Changes to a minibinder against DnaK

The starting design is a 65-residue helical minibinder, and its target is a protein from Betaproteobacteria annotated as the molecular chaperone DnaK. All structures and binding outcomes here come from computation, not experiment.

Target sequence: MTSNSLATWRVRLQAELASQREAIAQRSAGTDVVELDQSSMGRVSRMDAMQQQAMAQATLQRLRTRQRKLEAALNRVDAGSYGLCCQCQETIEPERLQADAAAVFCSACAELAADQGRG

Starting binder: LSEEAREALREAVEEADPKSRRELQRVLMAFMFSRYGPDAFVDQEQLNIFYAAREYAYEIFEELQ

In silico complex, binder last:
């Protein structure tokens, strides 16, 4: 990975991180924009509202997870190890990084992780 | 990497008795997800734990050869 390529990846990671922070801020603010109308809700409607709130929280957690991945990728840029698979230390395929700038594993090691994560 | 985690990792590697680096990598991945959950490789703190576990796993692997 050339130093010019590293500078390009740093800019992209910073832009993606800024976008994630914006999305998190908007969703955190938007989750409390509408007051709950308790007077019109039945017991079933209340359970549906609780399910909708749980799904909104899951979405927010997914965004926060992405934010943490991007921050860790920037740390790897600063440490000089960006682009190396964290398991086997081989170069991560360029097309994997283009699809996911925060990628931690090469395709072979990603298959190992996917097999375990499917659980 | 805590002493409890090191002992658990040693037990996992010795029980699996991996015969290749690829098998060791599979054991290490299983260990990380089992002990730390689906977010094992998300943030820098978990990655640092992984790096320490990987180093120790290779030490154990070399002992078993």
């Amino acid at each position: 990975m050339t130093s010019n390529s590293l500078a390009t990846w740093r800019v992209r990671l910073q832009a993606e991180l800024a976008s994630q922070r914006e999305a998190i801020a908007q969703r955190s603010a938007g989750t409390d924009v509408v007051e709950l109308d308790q007077s019109s809700m039945g017991r079933v409607s209340r359970m549906d509202a609780m399910q909708q709130q749980a799904m909104a929280q899951a979405t927010l957690q997914r965004l926060r997870t992405r934010q943490r991945k991007l921050e860790a990728a920037l740390n790897r840029v600063d440490a000089g190890s960006y682009g190396l698979c964290c398991q086997c230390q081989e170069t991560i395929e360029p097309e994997r990084l283009q699809a996911d700038a925060a990628a931690v594993f090469c395709s072979a090691c990603a298959e190992l992780a996917a097999d375990q994560g499917r659980g | 990497l805590s002493e409890e985690a090191r002992e658990a990792l040693r037990e996992a590697v010795e029980e699996a008795d991996p015969k290749s680096r690829r098998e060791l990598q599979r054991v290490l991945m299983a260990f990380m997800f089992s002990r730390y959950g689906p977010d094992a490789f998300v943030d820098q703190e978990q990655l640092n734990i992984f790096y320490a576990a990987r180093e120790y796993a290779y030490e154990i692997f070399e002992e078993l050869q």

The binder's second helix lays R22, Q25, R26, M29 and F33 across the target's loop residues Q87 and F105 and its helical stretch from A108 to Q116. In the binder's following loop, F41 meets target F105, while V42 and D43 rest on the target helix bearing T65, R68 and K69. From the third helix, F50, Y51 and R54 gather around target C86 and Q87. Each design below changes the binder and is compared with the parent, the best design up to that point.

1. V42→S. The loop valine packs against target T65, R68 and K69. By the model, this design is less likely to bind. S42 forms a backbone-to-backbone hydrogen bond with K69 but loses the packing. Valine probably suits the carbon-rich stems of those target side chains better than a small polar residue does. The parent stays.

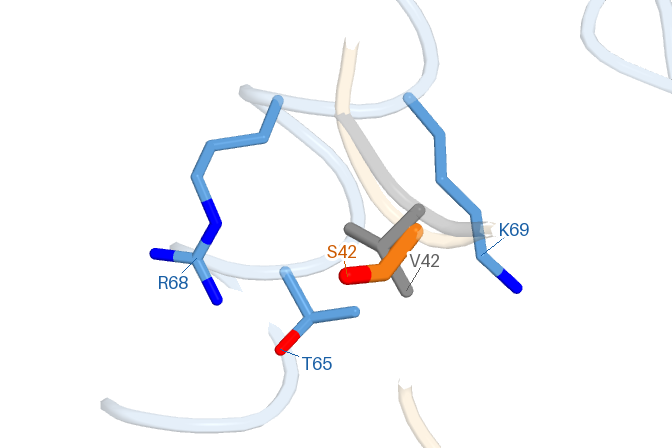
V42→S beside target T65, R68 and K69, with the old side chain gray, the new one orange and target residues blue. Each close-up shows one of several predicted models, with close polar atoms joined by dashes; some don't hold up in repeat predictions, and the text doesn't count them.

2. R54→S. This third-helix arginine hydrogen-bonds to the backbone of target C86 and lies against Q87. The model makes binding far less likely, and the change is dropped. S54 has no lasting target contact, and binder R22 and M29 also come off target L112. Serine seems too short to reach the loop backbone and anchor the binder there.

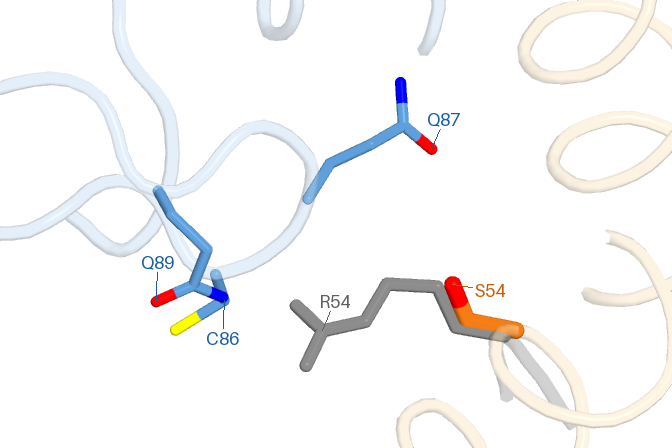
R54→S with target C86, Q87 and Q89.

3. V42→E. The parent's valine sits on target T65, R68 and K69. With glutamate, the design is predicted to be much less likely to bind, so valine stays. E42 only grazes R68 and K69. An acid might look well matched to two basic residues, but both substitutions here suggest that compact nonpolar packing matters more.

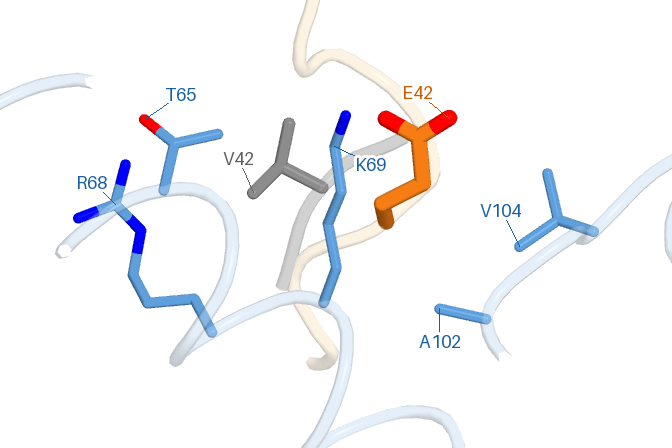
V42→E with target T65, R68, K69 and V104.

4. D17→G + Q25→R + D43→S. Loop residue D17 has no regular target contact, Q25 in the second helix packs on target Q87 and shares a backbone hydrogen bond with it, and loop residue D43 rests on target R68. The model rates this design more likely to bind, and it becomes the parent. R25 keeps both Q87 contacts and extends to C88. G17 stays off the target, S43 brushes R68 and A72, and binder Q44 now packs on target N75, though several second-helix contacts with A108 and L112 disappear. Arginine's longer reach may help, but the gain cannot be assigned to any one change.

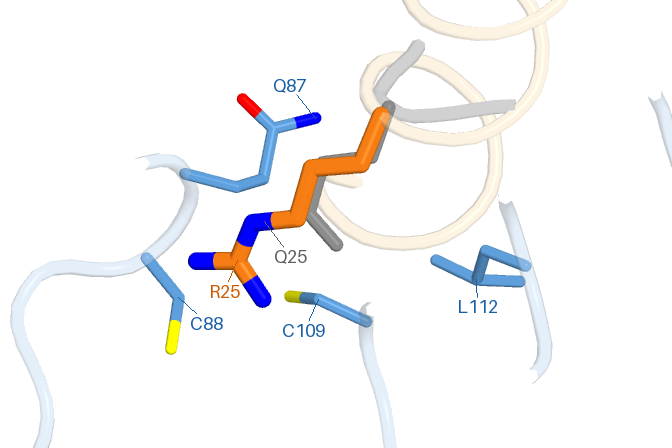
Q25→R with target Q87, C88, C109 and L112.

5. L28→D. This second-helix leucine hardly touches target Q87. Binding becomes far less likely in the model, and the change is discarded. D28 is just as peripheral, so its own contacts do not explain the result. Elsewhere, the binder's Q44 loses its hydrogen bond to target N75, and F50 leaves target F105. A charge in place of leucine may disturb the binder's own packing.

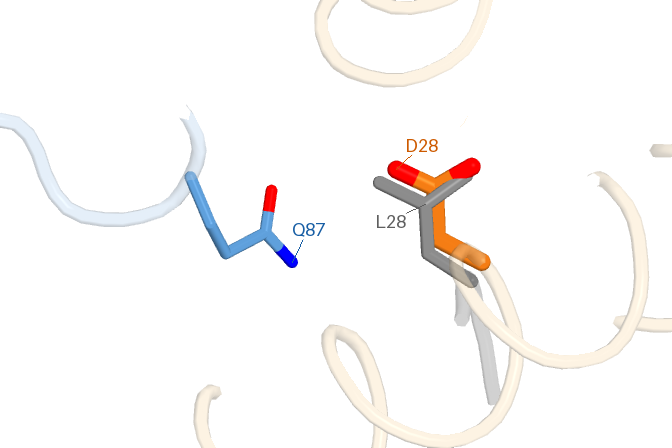
L28→D near target Q87.

6. R25→F + S43→D + Y51→L. R25 engages target Q87 and C88, S43 skims R68 and A72, and Y51 in the third helix packs on C86. The computed result is a design much less likely to bind, leaving the parent in place. F25 packs on Q87, C109 and L112 without the backbone hydrogen bond, D43 rests on R68, and L51 scarcely reaches C86. Binder M29 and F50 both lose target Q87. A looser grip on that loop is a plausible cause, despite new contacts elsewhere, though no single change is isolated.

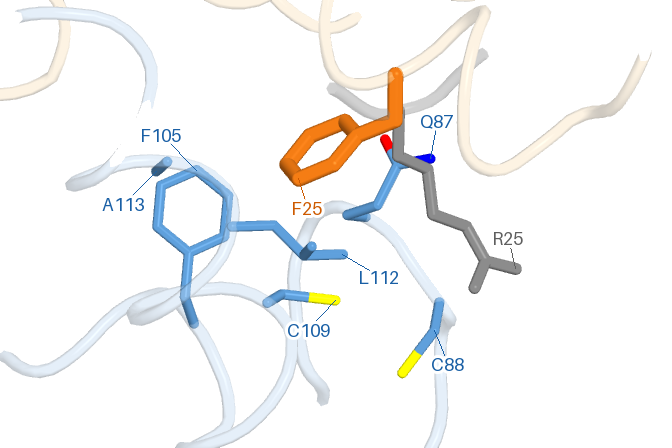
R25→F with target Q87, C88, C109 and L112.

7. F33→I + S43→D + R54→E. F33 in the second helix packs on target A113, S43 lightly touches R68 and A72, and R54 hydrogen-bonds to the backbone of C86 and Q87. By the model, this combination is far less likely to bind, and it is set aside. No reliable pose emerges. R54→E is a reasonable suspect, since glutamate cannot donate hydrogen bonds to backbone carbonyls, but the other changes may contribute.

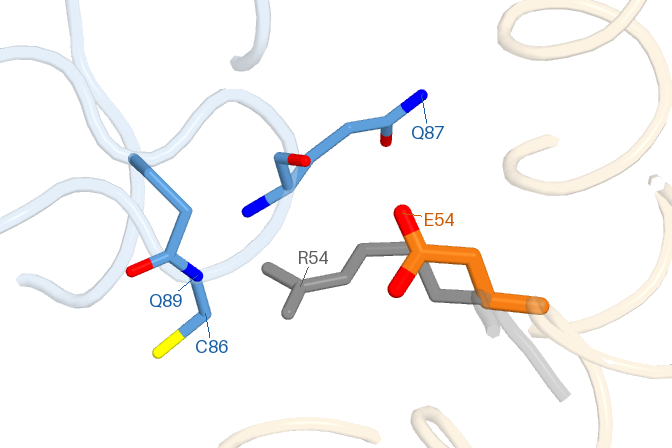
R54→E with target C86, Q87 and Q89.

8. R22→I. The arginine, in the second helix, lies against target L112. The predicted likelihood of binding is about the same, and the parent is retained. I22 makes no persistent target contact, while binder R26 takes up packing on L112. That handover may explain why R22 is dispensable.

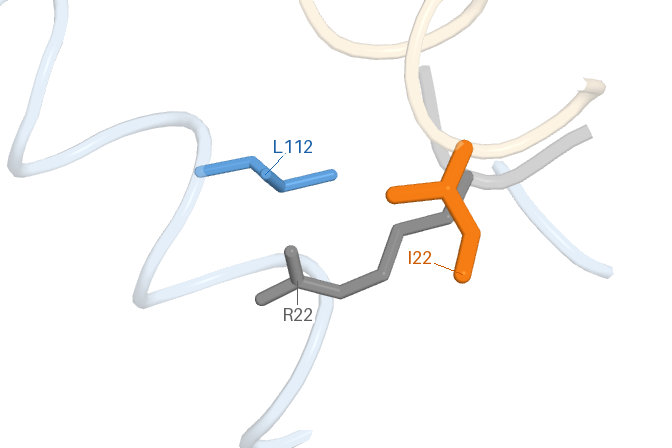
R22→I near target L112.

9. R54→Y. The arginine bonds to the backbone of target C86 and Q87 and packs along Q87. The model finds the tyrosine design far less likely to bind, so it goes no further. Its placement on the target is uncertain. Size alone appears insufficient here, as a rigid ring with one hydroxyl cannot copy arginine's flexible reach and multiple hydrogen-bond donors.

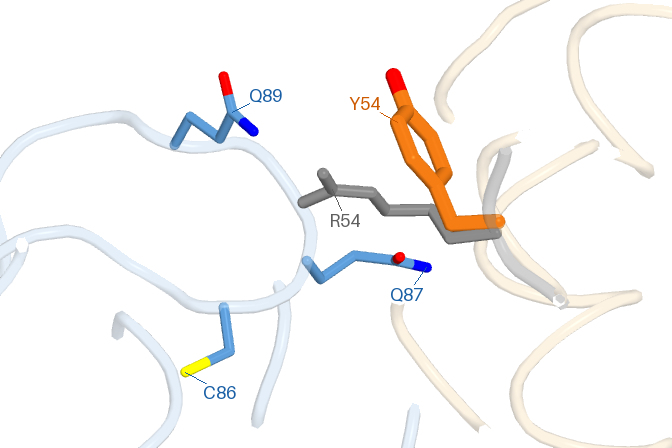
R54→Y, overlaid on the parent's pose, with target C86, Q87 and Q89.

10. M29→S. From the second helix, methionine spans target Q87, F105 and A113. This design is much less likely to bind, by the model, and methionine is kept. S29 hydrogen-bonds to Q87 but gives up the packing, and binder F50 also loses target F105. One polar contact probably cannot make up for leaving this largely nonpolar patch uncovered.

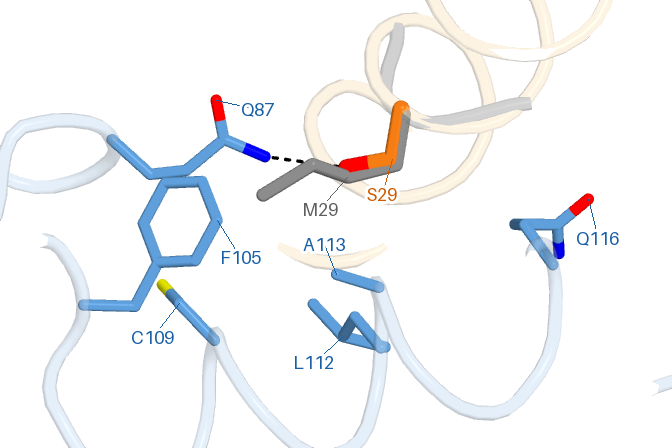
M29→S with target Q87, F105, L112 and A113.

11. R54→S. In the present parent, R54 holds target C86 and Q87 through their backbone. The model judges the design less likely to bind, a smaller setback than the same change causes in the starting design. S54 again makes no stable contact, binder R25 slips off target C88, and the hydrogen bond from binder Q44 to target N75 is lost. Arginine's reach seems to matter in both backgrounds, and it stays.

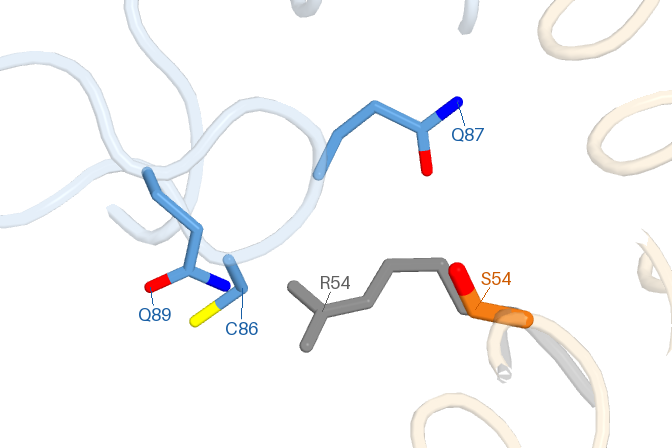
R54→S with target C86, Q87 and Q89.

12. R26→S + M29→L + F33→V. Along the second helix, R26 packs on target Q116, M29 on Q87, F105 and A113, and F33 on A113. In the model, the design is about as likely to bind as the parent, which remains. L29 covers F105, L112 and A113, while S26 just brushes Q116 and V33 grazes Q116 and G117. Leucine appears to preserve the nonpolar cover that serine lacks, although gains and losses among these changes could cancel.

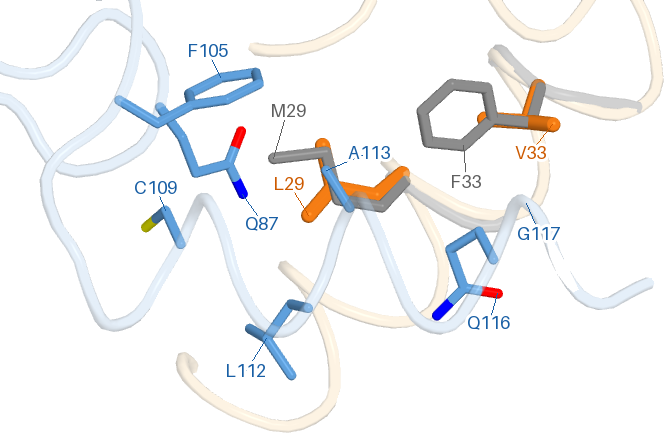
M29→L + F33→V with target F105, L112, A113, Q116 and G117.

13. R26→S + M29→R + Y51→P. R26 rests on target Q116, M29 on Q87, F105 and A113, and Y51 on C86. Binding is predicted to be far less likely, and none of the changes is kept. The model gives no dependable pose. R29 would bring a charge to a nonpolar patch, and P51 could kink the third helix. Either seems a likelier cause than S26, which is tolerated in design 12.

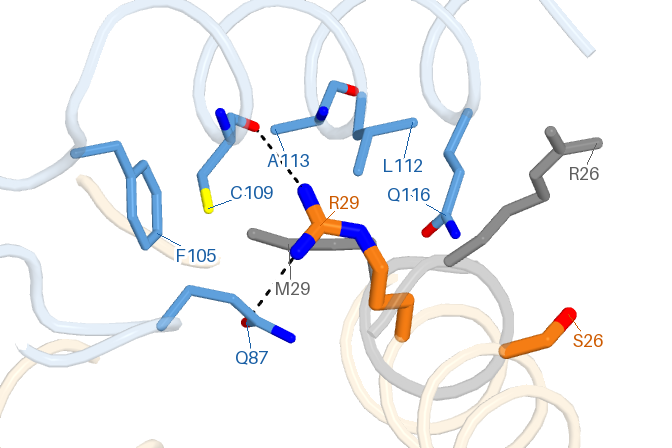
M29→R + R26→S with target Q87, F105, L112, A113 and Q116.

14. F33→L + S43→I + R54→W. F33 contacts target A113, S43 is at the fringe of R68 and A72, and R54 bonds to the C86 and Q87 backbone. The model rates this design much less likely to bind, and the parent stands. The binder cannot be placed with confidence. Losing R54 fits the earlier results at that position, but this design alone cannot apportion the blame.

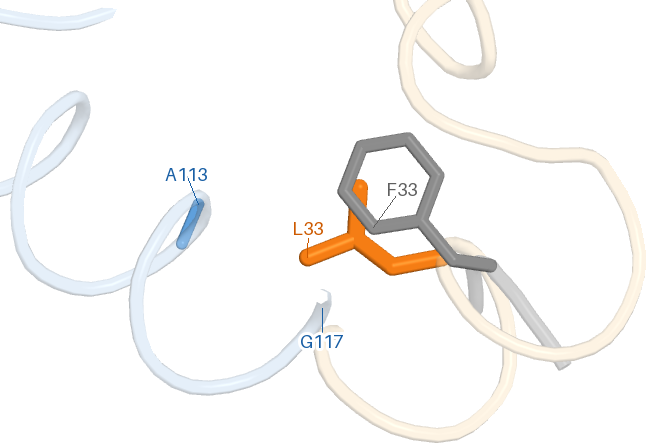
F33→L with target A113 and G117.

15. F33→L. The phenylalanine packs on target A113. By the model, this design is more likely to bind, and it becomes the parent. L33 packs on both A113 and Q116, while binder R26 gains packing on target L112 and a salt bridge with D115. The smaller, still nonpolar leucine may let the two helices settle together more closely. This also suggests that the loss in design 14 comes from I43, W54 or both.

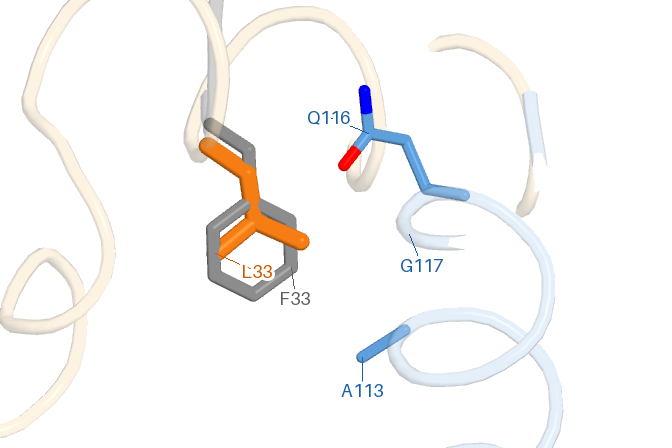
F33→L with target A113, Q116 and G117.

16. F50→Q. This third-helix ring packs against target C86, Q87 and F105. The glutamine design is computed to be far less likely to bind and is not kept. No trustworthy pose is found. A flexible polar side chain probably cannot replace the broad nonpolar face that links these target residues.

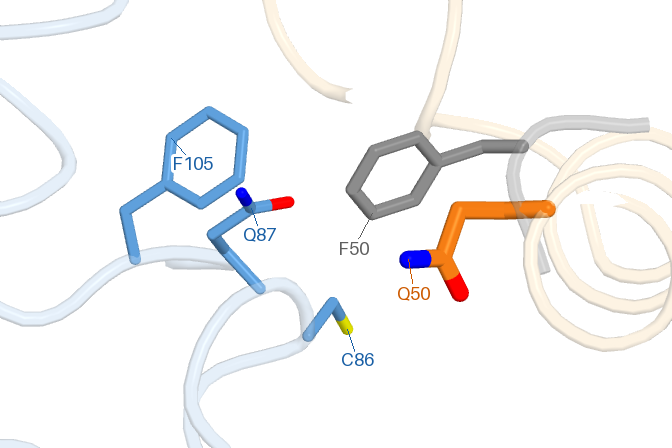
F50→Q with target C86, Q87 and F105.

17. D39→N + S43→D + Q44→R. In the binder's loop, D39 grazes target T65 and S43 now packs on R68, while Q44, early in the third helix, packs on and hydrogen-bonds to N75. The model makes binding much less likely, so the parent is unchanged. With no reliable pose, contacts cannot explain the loss. R44 might be repelled by target R68 and R76. Every design restoring D43 also fares poorly, but always alongside other changes.

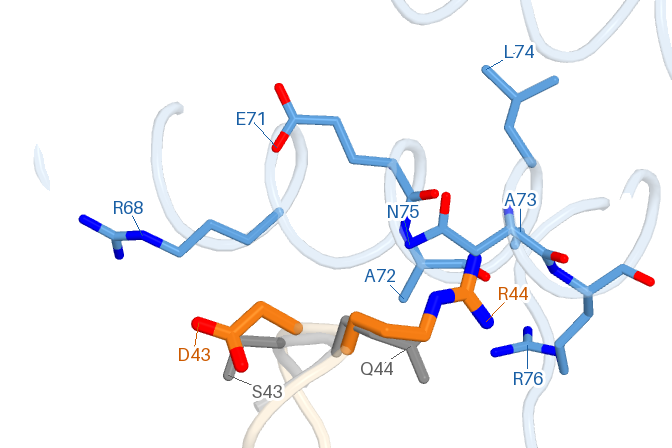
Q44→R + S43→D, overlaid on the parent's pose, with target R68, A72, N75 and R76.

18. F50→L. The parent's ring bridges target C86, Q87 and F105. With leucine the design is less likely to bind, by the model, and phenylalanine stays. L50 retains only F105, and binder R25 loses its backbone hydrogen bond to target Q87. The loss is milder than with glutamine, suggesting that nonpolar character does part of the job and the ring's breadth does the rest.

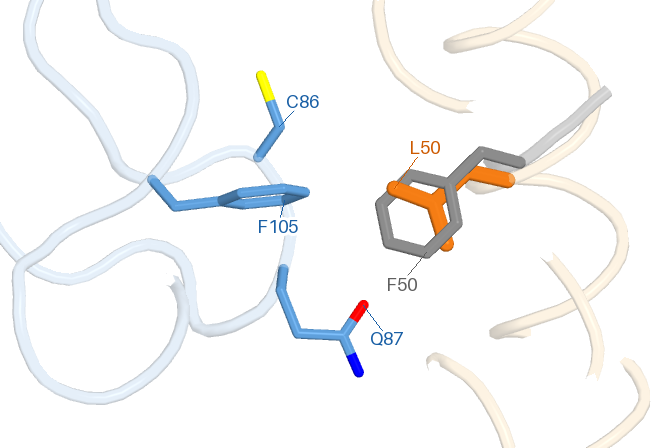
F50→L with target C86, Q87 and F105.

19. A30→T. This second-helix alanine packs on target Q116. The model sees about the same likelihood of binding, and the parent is kept. T30 makes only glancing contact with Q116, so this position probably contributes little.

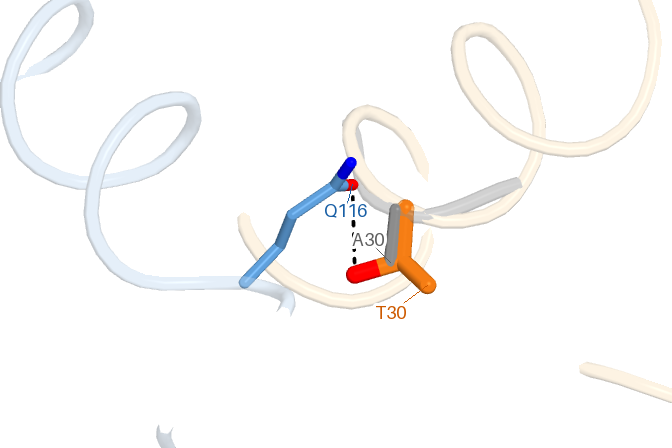
A30→T beside target Q116.

The best design overall is design 15, which carries D17→G + Q25→R + F33→L + D43→S. By the model it is far more likely to bind than the starting design, and its interface is predicted with confidence.

Final binder: LSEEAREALREAVEEAGPKSRRELRRVLMAFMLSRYGPDAFVSQEQLNIFYAAREYAYEIFEELQ

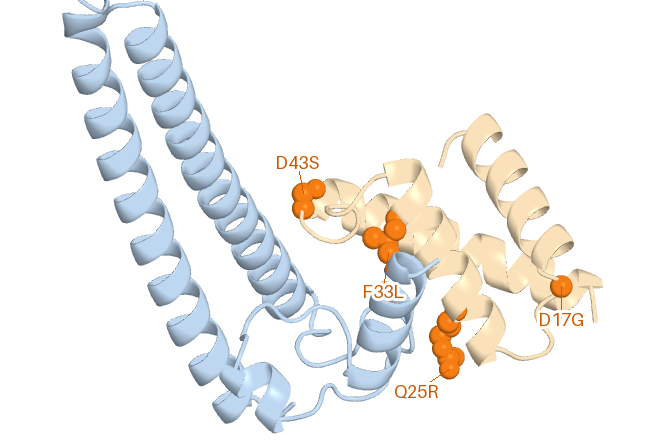
The final complex, with the target pale blue, the binder pale orange and side chains that differ from the start as orange spheres.

The predictions favor a binder that grips the target's C86–C88 loop and covers the nonpolar surface around F105 and A113. At the loop, they favor binder R54, a long hydrogen-bond donor that reaches the backbone, and a broad aromatic ring at binder position 50. The second helix is best served by a sizeable nonpolar residue at 29, methionine or possibly leucine, and by leucine over phenylalanine at 33. Against target T65, R68 and K69, they prefer the compact, nonpolar V42. Binder G17, R25 and S43 are supported only as a set, and the contacts of Q44 with target N75 and Y51 with target C86 are never tested alone. Binder positions 22 and 30 appear tolerant.

The predictions argue against replacing R54, shrinking F50 or making it polar, putting small polar or charged residues at 29 or 42, and placing an acid at 28, even though that position hardly meets the target. At 29 and 42, trading nonpolar packing for a lone hydrogen bond is predicted to make binding less likely.